# Mutational analysis of a nanobody designed against Immunity protein 8

The target was Immunity protein 8 from *Prosthecobacter dejongeii*.

Target sequence: MMRAELKRLHYPDMDIESFWPDDPECFHFLMQAMIGPEGTDTEESFDFEVSTPKWLLQHRASQCAVFGHHMILAFDYDLKAIEARVRSLCSRTTGETWEQIASKLSQFGRWEFEDYRP

Starting nanobody, numbered sequentially rather than by an antibody scheme: QVQLQESGGGLEQAGDSLRLSCAASGLTLGFYIDGWFRQAPGKEREFVAYILSDSDYTYYTNSVKGRFTISRDNAKNTVYLQMNSLKPEDTAVYYCARVEIYSAGGRTVLDSYWGQGTQVTVSS

Modelled complex:
């Protein structure tokens, strides 16, 4: 039985060392979770859009229709807490193969091979 | 699928109270966030408050904290904004908005809806 493990996080649209939102309850960013089998060095990308309710109302409610991305609804700017939620998701995700695990994870984050057709 | 209709606006004096209603009709498919916005003449629309569909969690812009209260009556599918200690700077058209978040075909879908607005005027 294989288990998912969060290897690292990337934030392609911001510099987390220097970024602080003006309003810690109003933000949105892309987070790429690099996830692979526990005990291996392999990893694949699962993308999450992290958004607060205030941000969604201000920016999404003004649009007629939007294709959503896989999202985490956050209530405060707390990157450690957000990471802990993703790590908990990984630790609860098991399967006989990596593709089974990745399919389960893709319900929460956008898997880099989600649209792949071999 | 969701229609929002504000009501309860009017002319008030500074220090008075007013309650706005936002009645929602139509089928709700998932988790949603309801909010109030306002737009004064010649200004950008600004956020006022929101409330979550599955909890009593609320959030307010600083200028209305302690004076305004957002609430929901789920049986009536209606969101309220209780506005106390009104000030002339609260004069605006008030809009309710909803963002609905649900899963369809394994993807997250966001739908958004706006009401038509209700005028609130506060005189000195």
């Amino acid at each position: 039985m294989m288990r998912a493990e969060l290897k690292r996080l990337h934030y392609p649209d911001m510099d987390i060392e220097s970024f602080w939102p003006d309003d810690p309850e109003c933000f949105h960013f892309l987070m790429q979770a690099m996830i692979g089998p526990e005990g291996t060095d392999t990893e694949e990308s699962f993308d999450f859009e992290v958004s607060t309710p205030k941000w969604l109302l201000q920016h999404r409610a003004s649009q007629c229709a939007v294709f959503g991305h896989h999202m985490i609804l956050a209530f405060d700017y707390d990157l450690k807490a957000i990471e802990a939620r993703v790590r908990s998701l990984c630790s609860r995700t098991t399967g006989e193969t990596w593709e089974q695990i990745a399919s389960k994870l893709s319900q929460f984050g956008r898997w880099e091979f989600e649209d792949y057709r071999p | 699928q969701v229609q929002l209709q504000e009501s309860g606006g009017g002319l008030e004096q500074a220090g008075d109270s007013l309650r706005l209603s936002c009645a929602a009709s139509g089928l709700t498919l998932g988790f949603y966030i309801d909010g109030w916005f306002r737009q004064a003449p010649g200004k950008e629309r600004e956020f006022v408050a929101y409330i979550l569909s599955d909890s009593d969690y609320t959030y307010y812009t600083n200028s209305v904290k302690g004076r305004f209260t957002i609430s929901r009556d789920n049986a009536k599918n209606t969101v309220y904004l209780q506005m106390n200690s009104l000030k002339p700077e609260d004069t605006a058209v008030y809009y309710c908005a909803r963002v609905e978040i649900y899963s369809a075909g394994g993807r997250t879908v966001l739908d958004s809806y706006w009401g038509q607005g209700t005028q609130v005027t506060v005189s000195s």

All structures and outcomes below were computational predictions, and none was measured in a laboratory.

## The CDR loops and the target surface around Leu57 and Ala61

Trial 1 introduced T108N and S112V into CDR3. Binder Thr108 had shared a backbone hydrogen bond with target Gly68, while Ser112 had rested against target Ala61 and bonded to the backbone of Arg60 and Gln63. Predicted binding was weaker, and the starting design remained the incumbent. The variant could not be placed reliably. A branched valine may have crowded the target backbone, although neither mutation was tested alone.

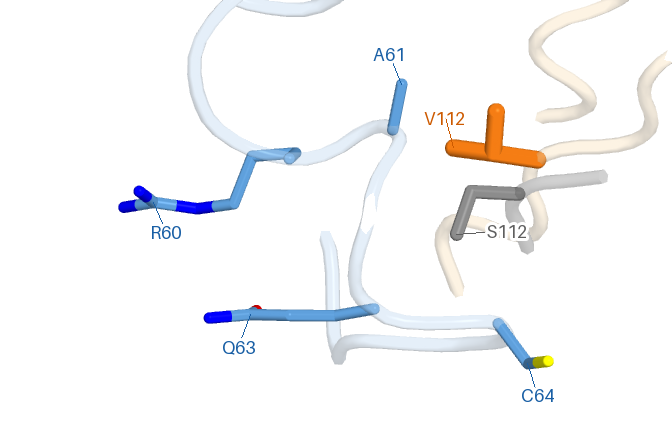
S112V beside target Arg60, Ala61 and Gln63, with the old side chain in gray, the new one in orange and target residues in blue. The close-ups each come from a single predicted structure, whose polar contacts are dashed; the description keeps to bonds found in a majority of the models.

Trial 2 made Y50S and Y57D in CDR2, where Tyr50 had lain against target Pro53, Lys54 and Leu57, and Tyr57 had hydrogen-bonded to target Glu25. The pair was predicted to be deleterious, and no dependable binding mode emerged. Serine probably covered less of the helix, and aspartate may have repelled Glu25.

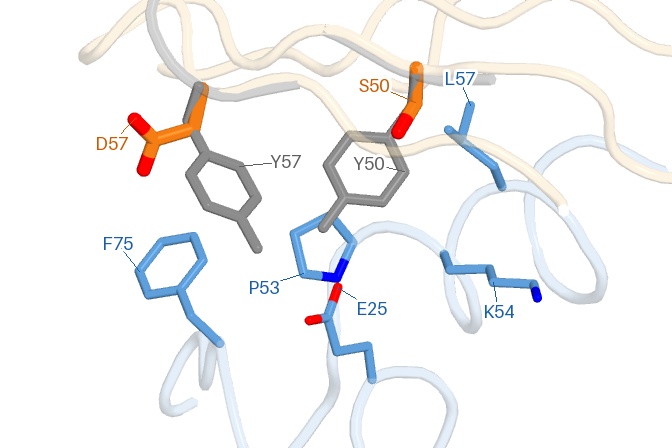
Y50S and Y57D overlaid on the incumbent's pose, near target Glu25, Pro53, Lys54 and Leu57.

Trial 3 combined G35H in CDR1 with G106A and L110Y in CDR3. The original residues had only grazed the target: Gly35 at Leu57, Gly106 at His70, and Leu110 around Leu56, Val66 and Met71. This variant was predicted to bind more weakly. Its placement was uncertain, so crowding by the three larger side chains remained only a possible explanation.

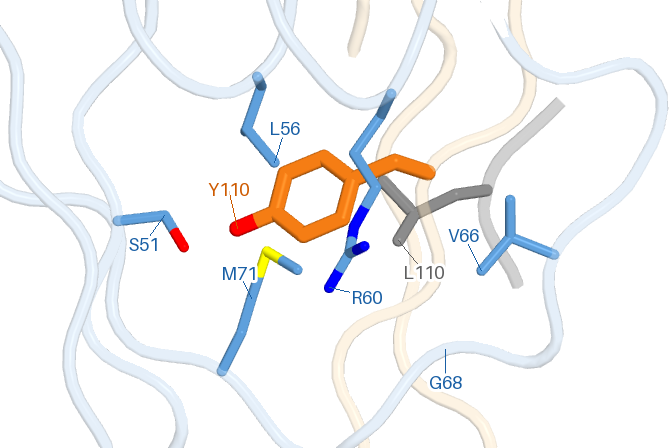
L110Y overlaid on the incumbent's pose, among target Leu56, Arg60, Val66 and Met71.

Trial 4 comprised Y59H in CDR2 and I101L and S112G in CDR3. Tyr59 had hydrogen-bonded to target Asp23 and contacted Glu25 and Lys54, Ile101 had brushed target Leu56 and Met71, and Ser112 had bonded to the target backbone at Arg60 and Gln63. Predicted binding was stronger, and the variant became the incumbent.

His59 now hydrogen-bonded to target Glu25, Leu101 leaned on target Leu56, and Gly112 formed a backbone bond with target Gln63. Further backbone bonds joined binder Leu110 to target Ala65 and binder Tyr113 to target Ala61, while framework Trp114 bonded to target Ser62. Removing the serine side chain plausibly let the main chains draw together, though the gain could not be assigned to one mutation.

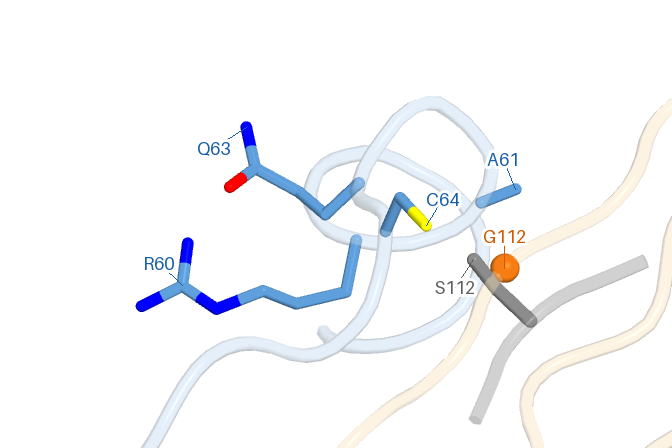
S112G beside target Arg60, Ala61, Gln63 and Cys64.

Trial 5 paired Y57N with D111G. In the incumbent, Tyr57 had rested on target Phe75, and Asp111 in CDR3 had contacted target Ala65 and bonded to its backbone. The pair was predicted to be neutral and was not retained. Both new residues made only glancing contact, and target Ala65 lost its packing with binder Val109 and its bond to binder Leu110. The contacts did not explain why these losses were tolerated.

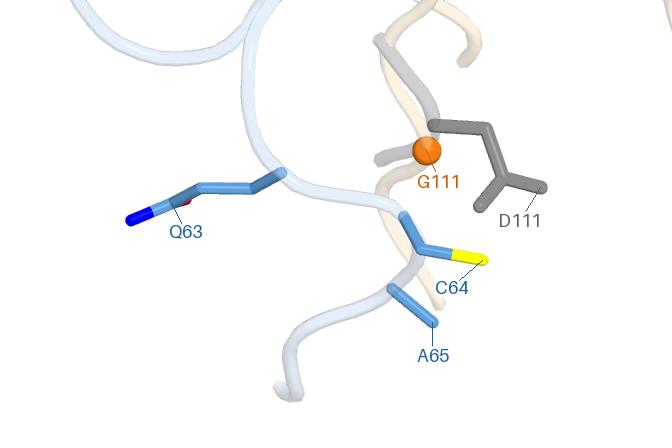
D111G beside target Gln63, Cys64 and Ala65.

## The face of the target helix

Trial 6 introduced D34F in CDR1 and V99K in CDR3. Asp34 had scarcely reached target Leu57, whereas Val99 had nestled among target Leu56, Leu57, Arg60 and Ala61. Predicted binding was far weaker, with no reliable complex. Burying a lysine between leucines and near an arginine would probably be costly, and the bulky phenylalanine may also have contributed.

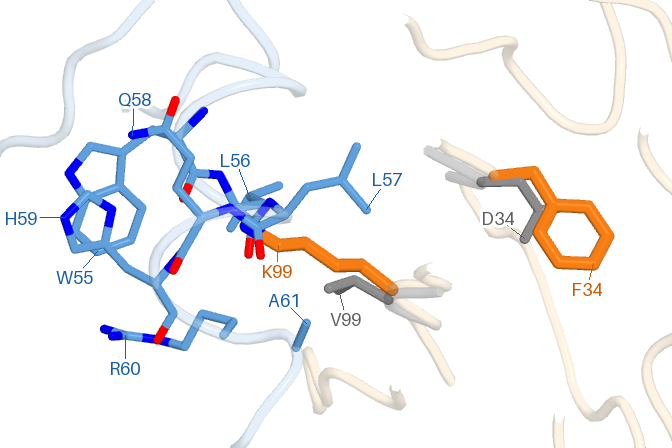
V99K and D34F overlaid on the incumbent's pose, against target Leu56, Leu57, Arg60 and Ala61.

Trial 7 made Y50R and Y57F. Tyr50 had covered target Pro53, Lys54 and Leu57, and Tyr57 had adjoined target Phe75. The mutations were predicted to be strongly deleterious, and the binder's position was unresolved. Since phenylalanine preserved the ring at 57, the likelier cause was the arginine, which would bring positive charge to a largely nonpolar patch beside Lys54.

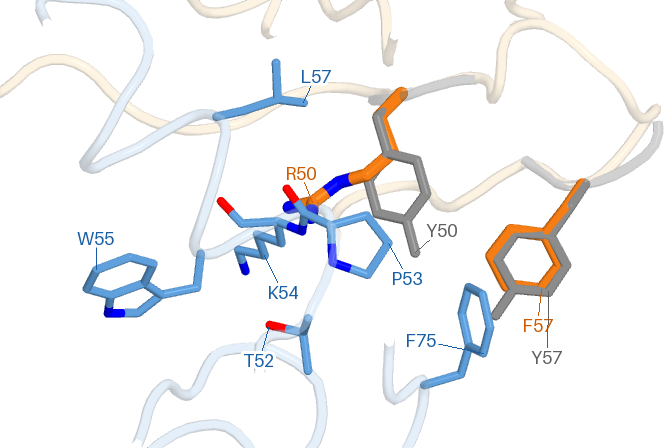
Y50R and Y57F overlaid on the incumbent's pose, near target Pro53, Lys54, Leu57 and Phe75.

Trial 8 altered CDR3 with V99Y, L110A and G112Y. Val99 had sat on the target helix, Leu110 had contacted target Arg60 and Met71 while pairing with the backbone of Ala65 and Val66, and Gly112 had bonded to target Gln63. The variant was predicted to bind more weakly. Tyr99 kept only target Leu56 and Arg60, and Ala110 merely skimmed target Val66 and Phe67. Tyr112 lay along the helix, bonding to the backbone of target Leu57 instead of Gln63. The two rings may have displaced CDR3 from its backbone pairing.

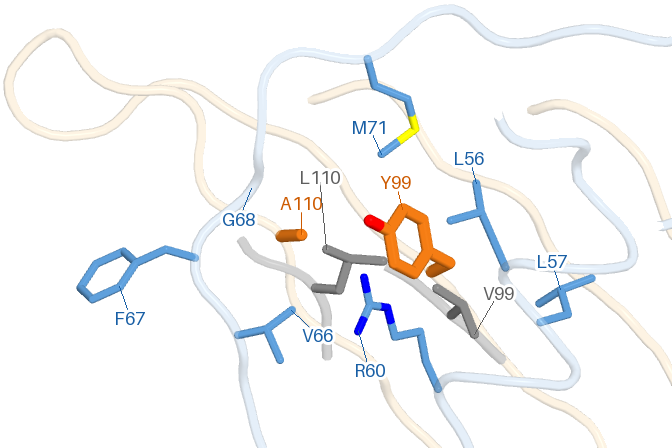
L110A and V99Y among target Leu56, Leu57, Arg60, Val66 and Met71.

## The Met71 patch, Glu25 and neighboring sites

Trial 9 combined the reversion L101I with L110F. Leu101 had touched target Leu56, and the Leu110 side chain had met target Arg60 and Met71. This design was predicted to bind more tightly and replaced the incumbent. Ile101 now contacted target Met71, while Phe110 spanned target Leu56, Arg60, Val66 and Met71 and preserved the backbone pairing. Together, the two side chains may have fitted this mostly hydrophobic patch better than two leucines did.

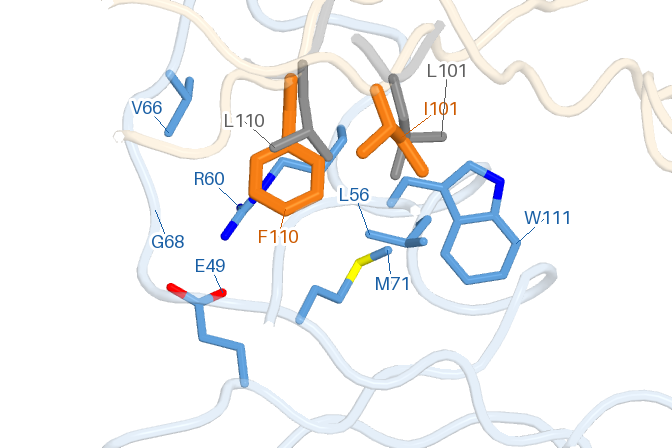
L110F and L101I among target Leu56, Arg60, Val66 and Met71.

Trial 10 comprised F31Y, D34S and H59K. In CDR1, Phe31 had pressed against target Leu73 and Asp34 had grazed target Leu57, while His59 had bonded to target Glu25. Predicted binding was much weaker, and no trustworthy arrangement was obtained. The tyrosine hydroxyl may have suited its nonpolar surroundings poorly, or Asp34 may have supported the binder's own loops.

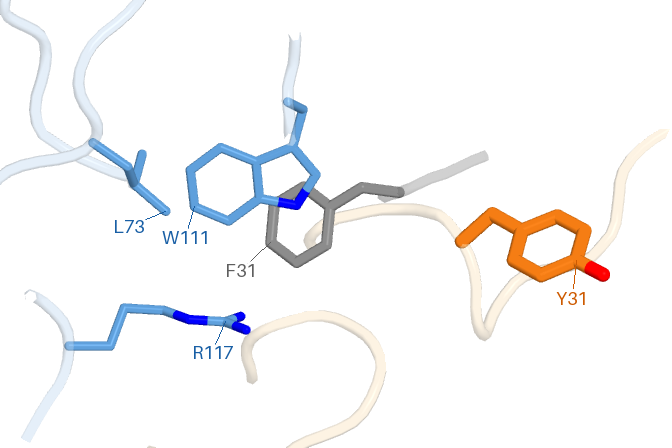
F31Y overlaid on the incumbent's pose, near target Leu73, Trp111 and Arg117.

Trial 11 made D34E and G112A, each adding a single carbon. Asp34 had lain at the fringe of target Leu57, and Gly112 had paired with the backbone of target Gln63. The combination was predicted to be strongly deleterious, and the complex could not be modelled with confidence. Even a methyl group at 112 may have obstructed the close approach of the backbones. However, every variant that replaced Asp34 had fared very poorly, so either mutation could have been responsible.

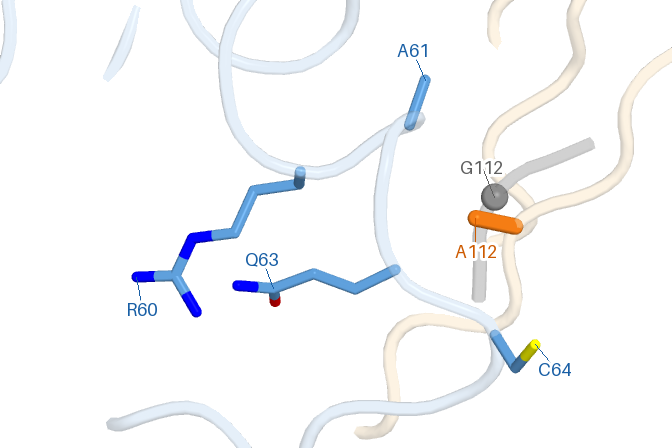
G112A beside target Arg60, Ala61, Gln63 and Cys64.

Trial 12 introduced H59Y, R107Y and F110L. His59 had bonded to target Glu25, Arg107 in CDR3 had lain on target Phe67, and Phe110 had covered the target's Met71 patch. Weaker binding was predicted. Tyr107 kept the Phe67 contact, but Tyr59 touched Glu25 without a hydrogen bond. Leu110 no longer engaged target Leu56 or Val66 through its side chain, and Ile101 lost target Met71. Either the polar or the nonpolar losses could have mattered.

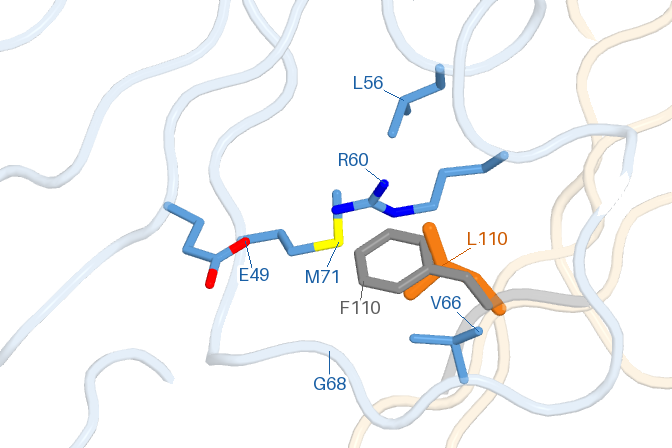
F110L among target Leu56, Arg60, Val66 and Met71.

Trial 13 paired S103T with F110I in CDR3. Ser103 had made no persistent contact, while Phe110 had reached target Leu56, Arg60, Val66 and Met71. Predicted binding was essentially unchanged, so the incumbent stood. Thr103 remained free of the target, and Ile110 kept only the contact with target Arg60 and the backbone bond to Val66. Binder Val99 gained contact with target Leu56, perhaps in compensation. An aromatic ring at 110 thus appeared dispensable.

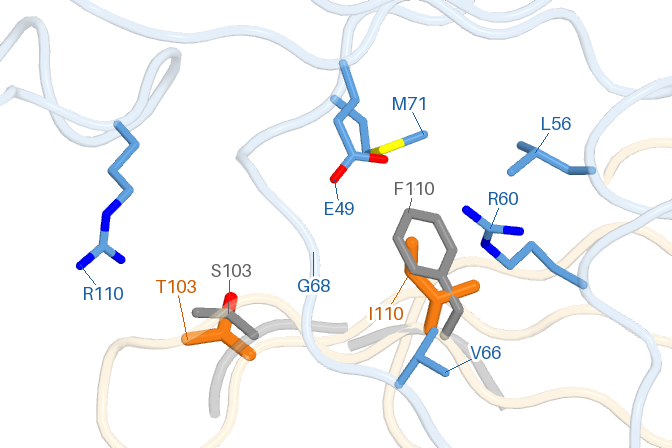
F110I and S103T, shown with target Leu56, Arg60, Val66, Met71 and Arg110.

Trial 14 combined Y50S with D111E. Tyr50 had lain across target Pro53, Lys54 and Leu57, and Asp111 had bonded to the backbone of target Ala65. The variant was predicted to bind more weakly. Both new residues made only marginal contact, and target Ala65 lost its interactions with binder Val109 and Phe110, although His59 gained target Lys54 and Trp114 bonded to target Ala61. Because similar losses at Ala65 had been tolerated in trial 5, removal of the Tyr50 ring was the more likely cause.

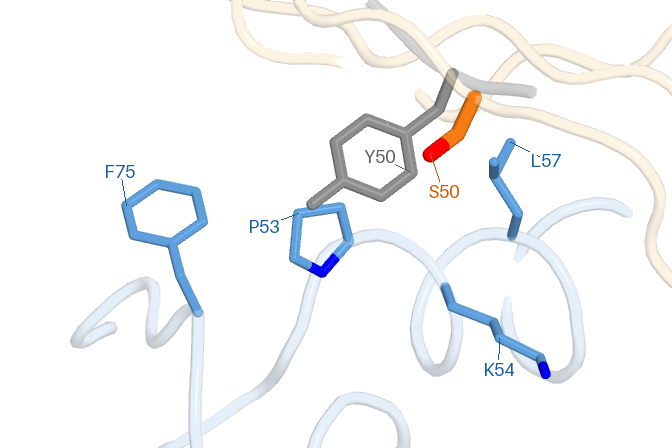
Y50S beside target Pro53, Lys54, Leu57 and Phe75.

Trial 15 made H59R and F110V. His59 had hydrogen-bonded to target Glu25, and Phe110 had occupied the target's Met71 patch, with backbone bonds to Ala65 and Val66. The pair was predicted to be beneficial and was carried forward. Arg59 formed a salt bridge with Glu25, Val110 retained target Arg60 and the Ala65 bond, and Val99 gained target Leu56. The new charge pair was a plausible source of the gain, since a similar β-branched residue at 110 had appeared neutral in trial 13, but its effect was not isolated.

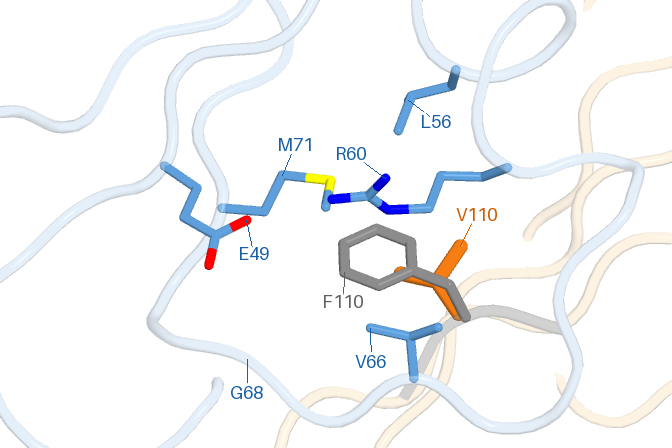
F110V among target Leu56, Arg60, Val66 and Met71.

## Backbone contacts and the interface rim

Trial 16 introduced G35A and Y113L. Gly35 had just reached target Leu57, and Tyr113, at the end of CDR3, had shared a backbone bond with target Ala61. Predicted binding was weaker. Leu113 preserved that bond and Ala35 made fuller contact with Leu57, so the contacts offered no explanation.

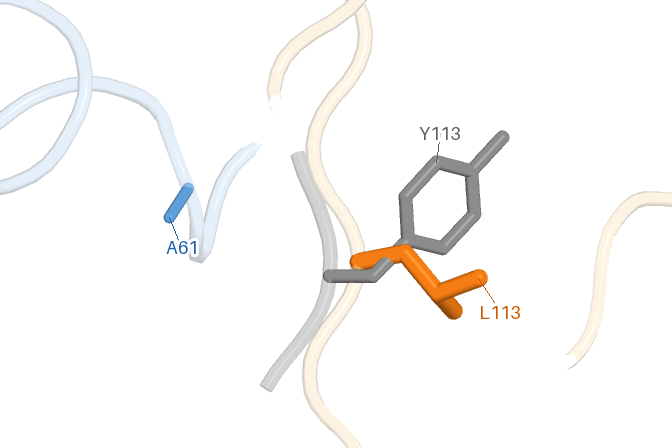
Y113L beside target Ala61.

Trial 17 comprised D56P, R107P and V110L. Asp56 in CDR2 had lacked a steady partner, Arg107 had brushed target Phe67 and Phe108, and Val110 had engaged target Arg60 and Ala65. The set was predicted to be deleterious. Pro56 stayed clear of the target, Pro107 settled on Phe67, and Leu110 added target Met71 and a backbone bond to Val66. However, binder Thr108 lost its hydrogen bond to the backbone of target His69. The rigid prolines may have distorted their loops enough to outweigh the added contacts.

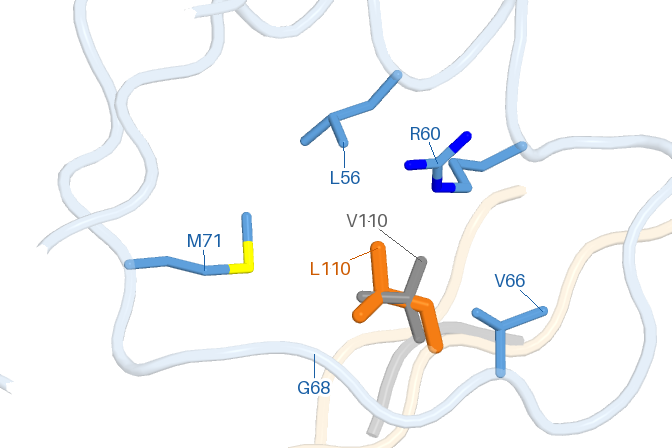
V110L among target Leu56, Arg60, Val66 and Met71.

Trial 18 paired Y57N with R98G. Tyr57 had rested on target Phe75, and Arg98 in CDR3 had only skirted target Leu57 and Ala61. The variant was predicted to bind more weakly. Both positions kept their partners, but binder Val110 lost its backbone bond to target Ala65. As Y57N had belonged to a neutral pair in trial 5, a loosening of CDR3 by Gly98 seemed the likelier cause.

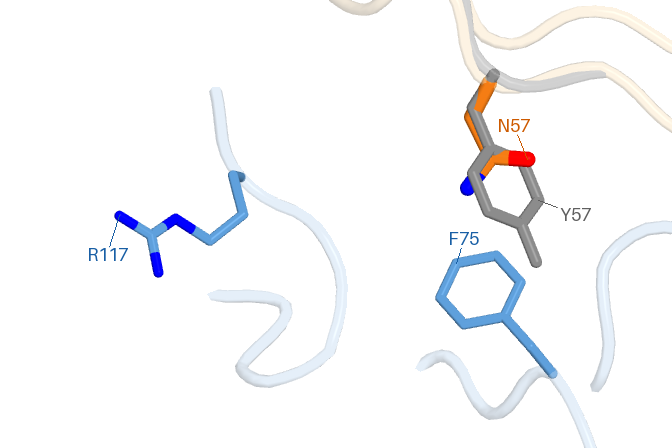
Y57N beside target Phe75 and Arg117.

## The interface as a whole

The best design came from trial 15 and differed from the start by Y59R, L110V and S112G. It was predicted to bind far more tightly than the starting nanobody, with moderate confidence in the modelled interface.

Final sequence: QVQLQESGGGLEQAGDSLRLSCAASGLTLGFYIDGWFRQAPGKEREFVAYILSDSDYTRYTNSVKGRFTISRDNAKNTVYLQMNSLKPEDTAVYYCARVEIYSAGGRTVVDGYWGQGTQVTVSS

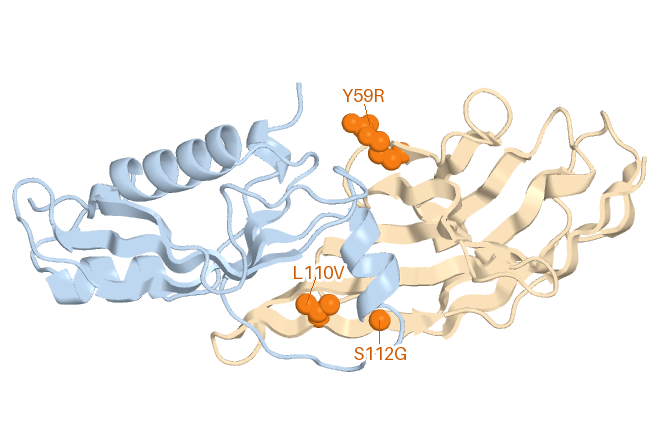
The final complex, with the target in pale blue, the binder in pale orange and the side chains that differ from the start as orange spheres.

The predictions favored a binder that covered the target helix from Pro53 to Ala61 with hydrophobic and aromatic side chains, here Ile33, Phe37, Phe47, Tyr50, Val99 and Trp114. Alongside these, binder Phe31 met target Leu73, Trp111 and Phe113, binder Leu52 and Tyr57 met target Phe75, and binder Ile101 met target Met71. At binder position 59, a hydrogen-bond donor to target Glu25 was preferred, with arginine present in the best design.

They also favored close backbone pairing of binder residues 110, 112 and 113 with target Ala65, Gln63 and Ala61. Glycine suited position 112, while valine, isoleucine and phenylalanine all served at 110, where more contacts did not consistently mean stronger predicted binding.

The predictions disfavored a small or charged residue at binder position 50, charge or bulk at 99, and larger side chains at 112. Variants that replaced binder Asp34, Gly35 or Arg98 also fared poorly, although those residues made little contact with the target. Because every trial combined mutations, these preferences for individual positions remained inferences.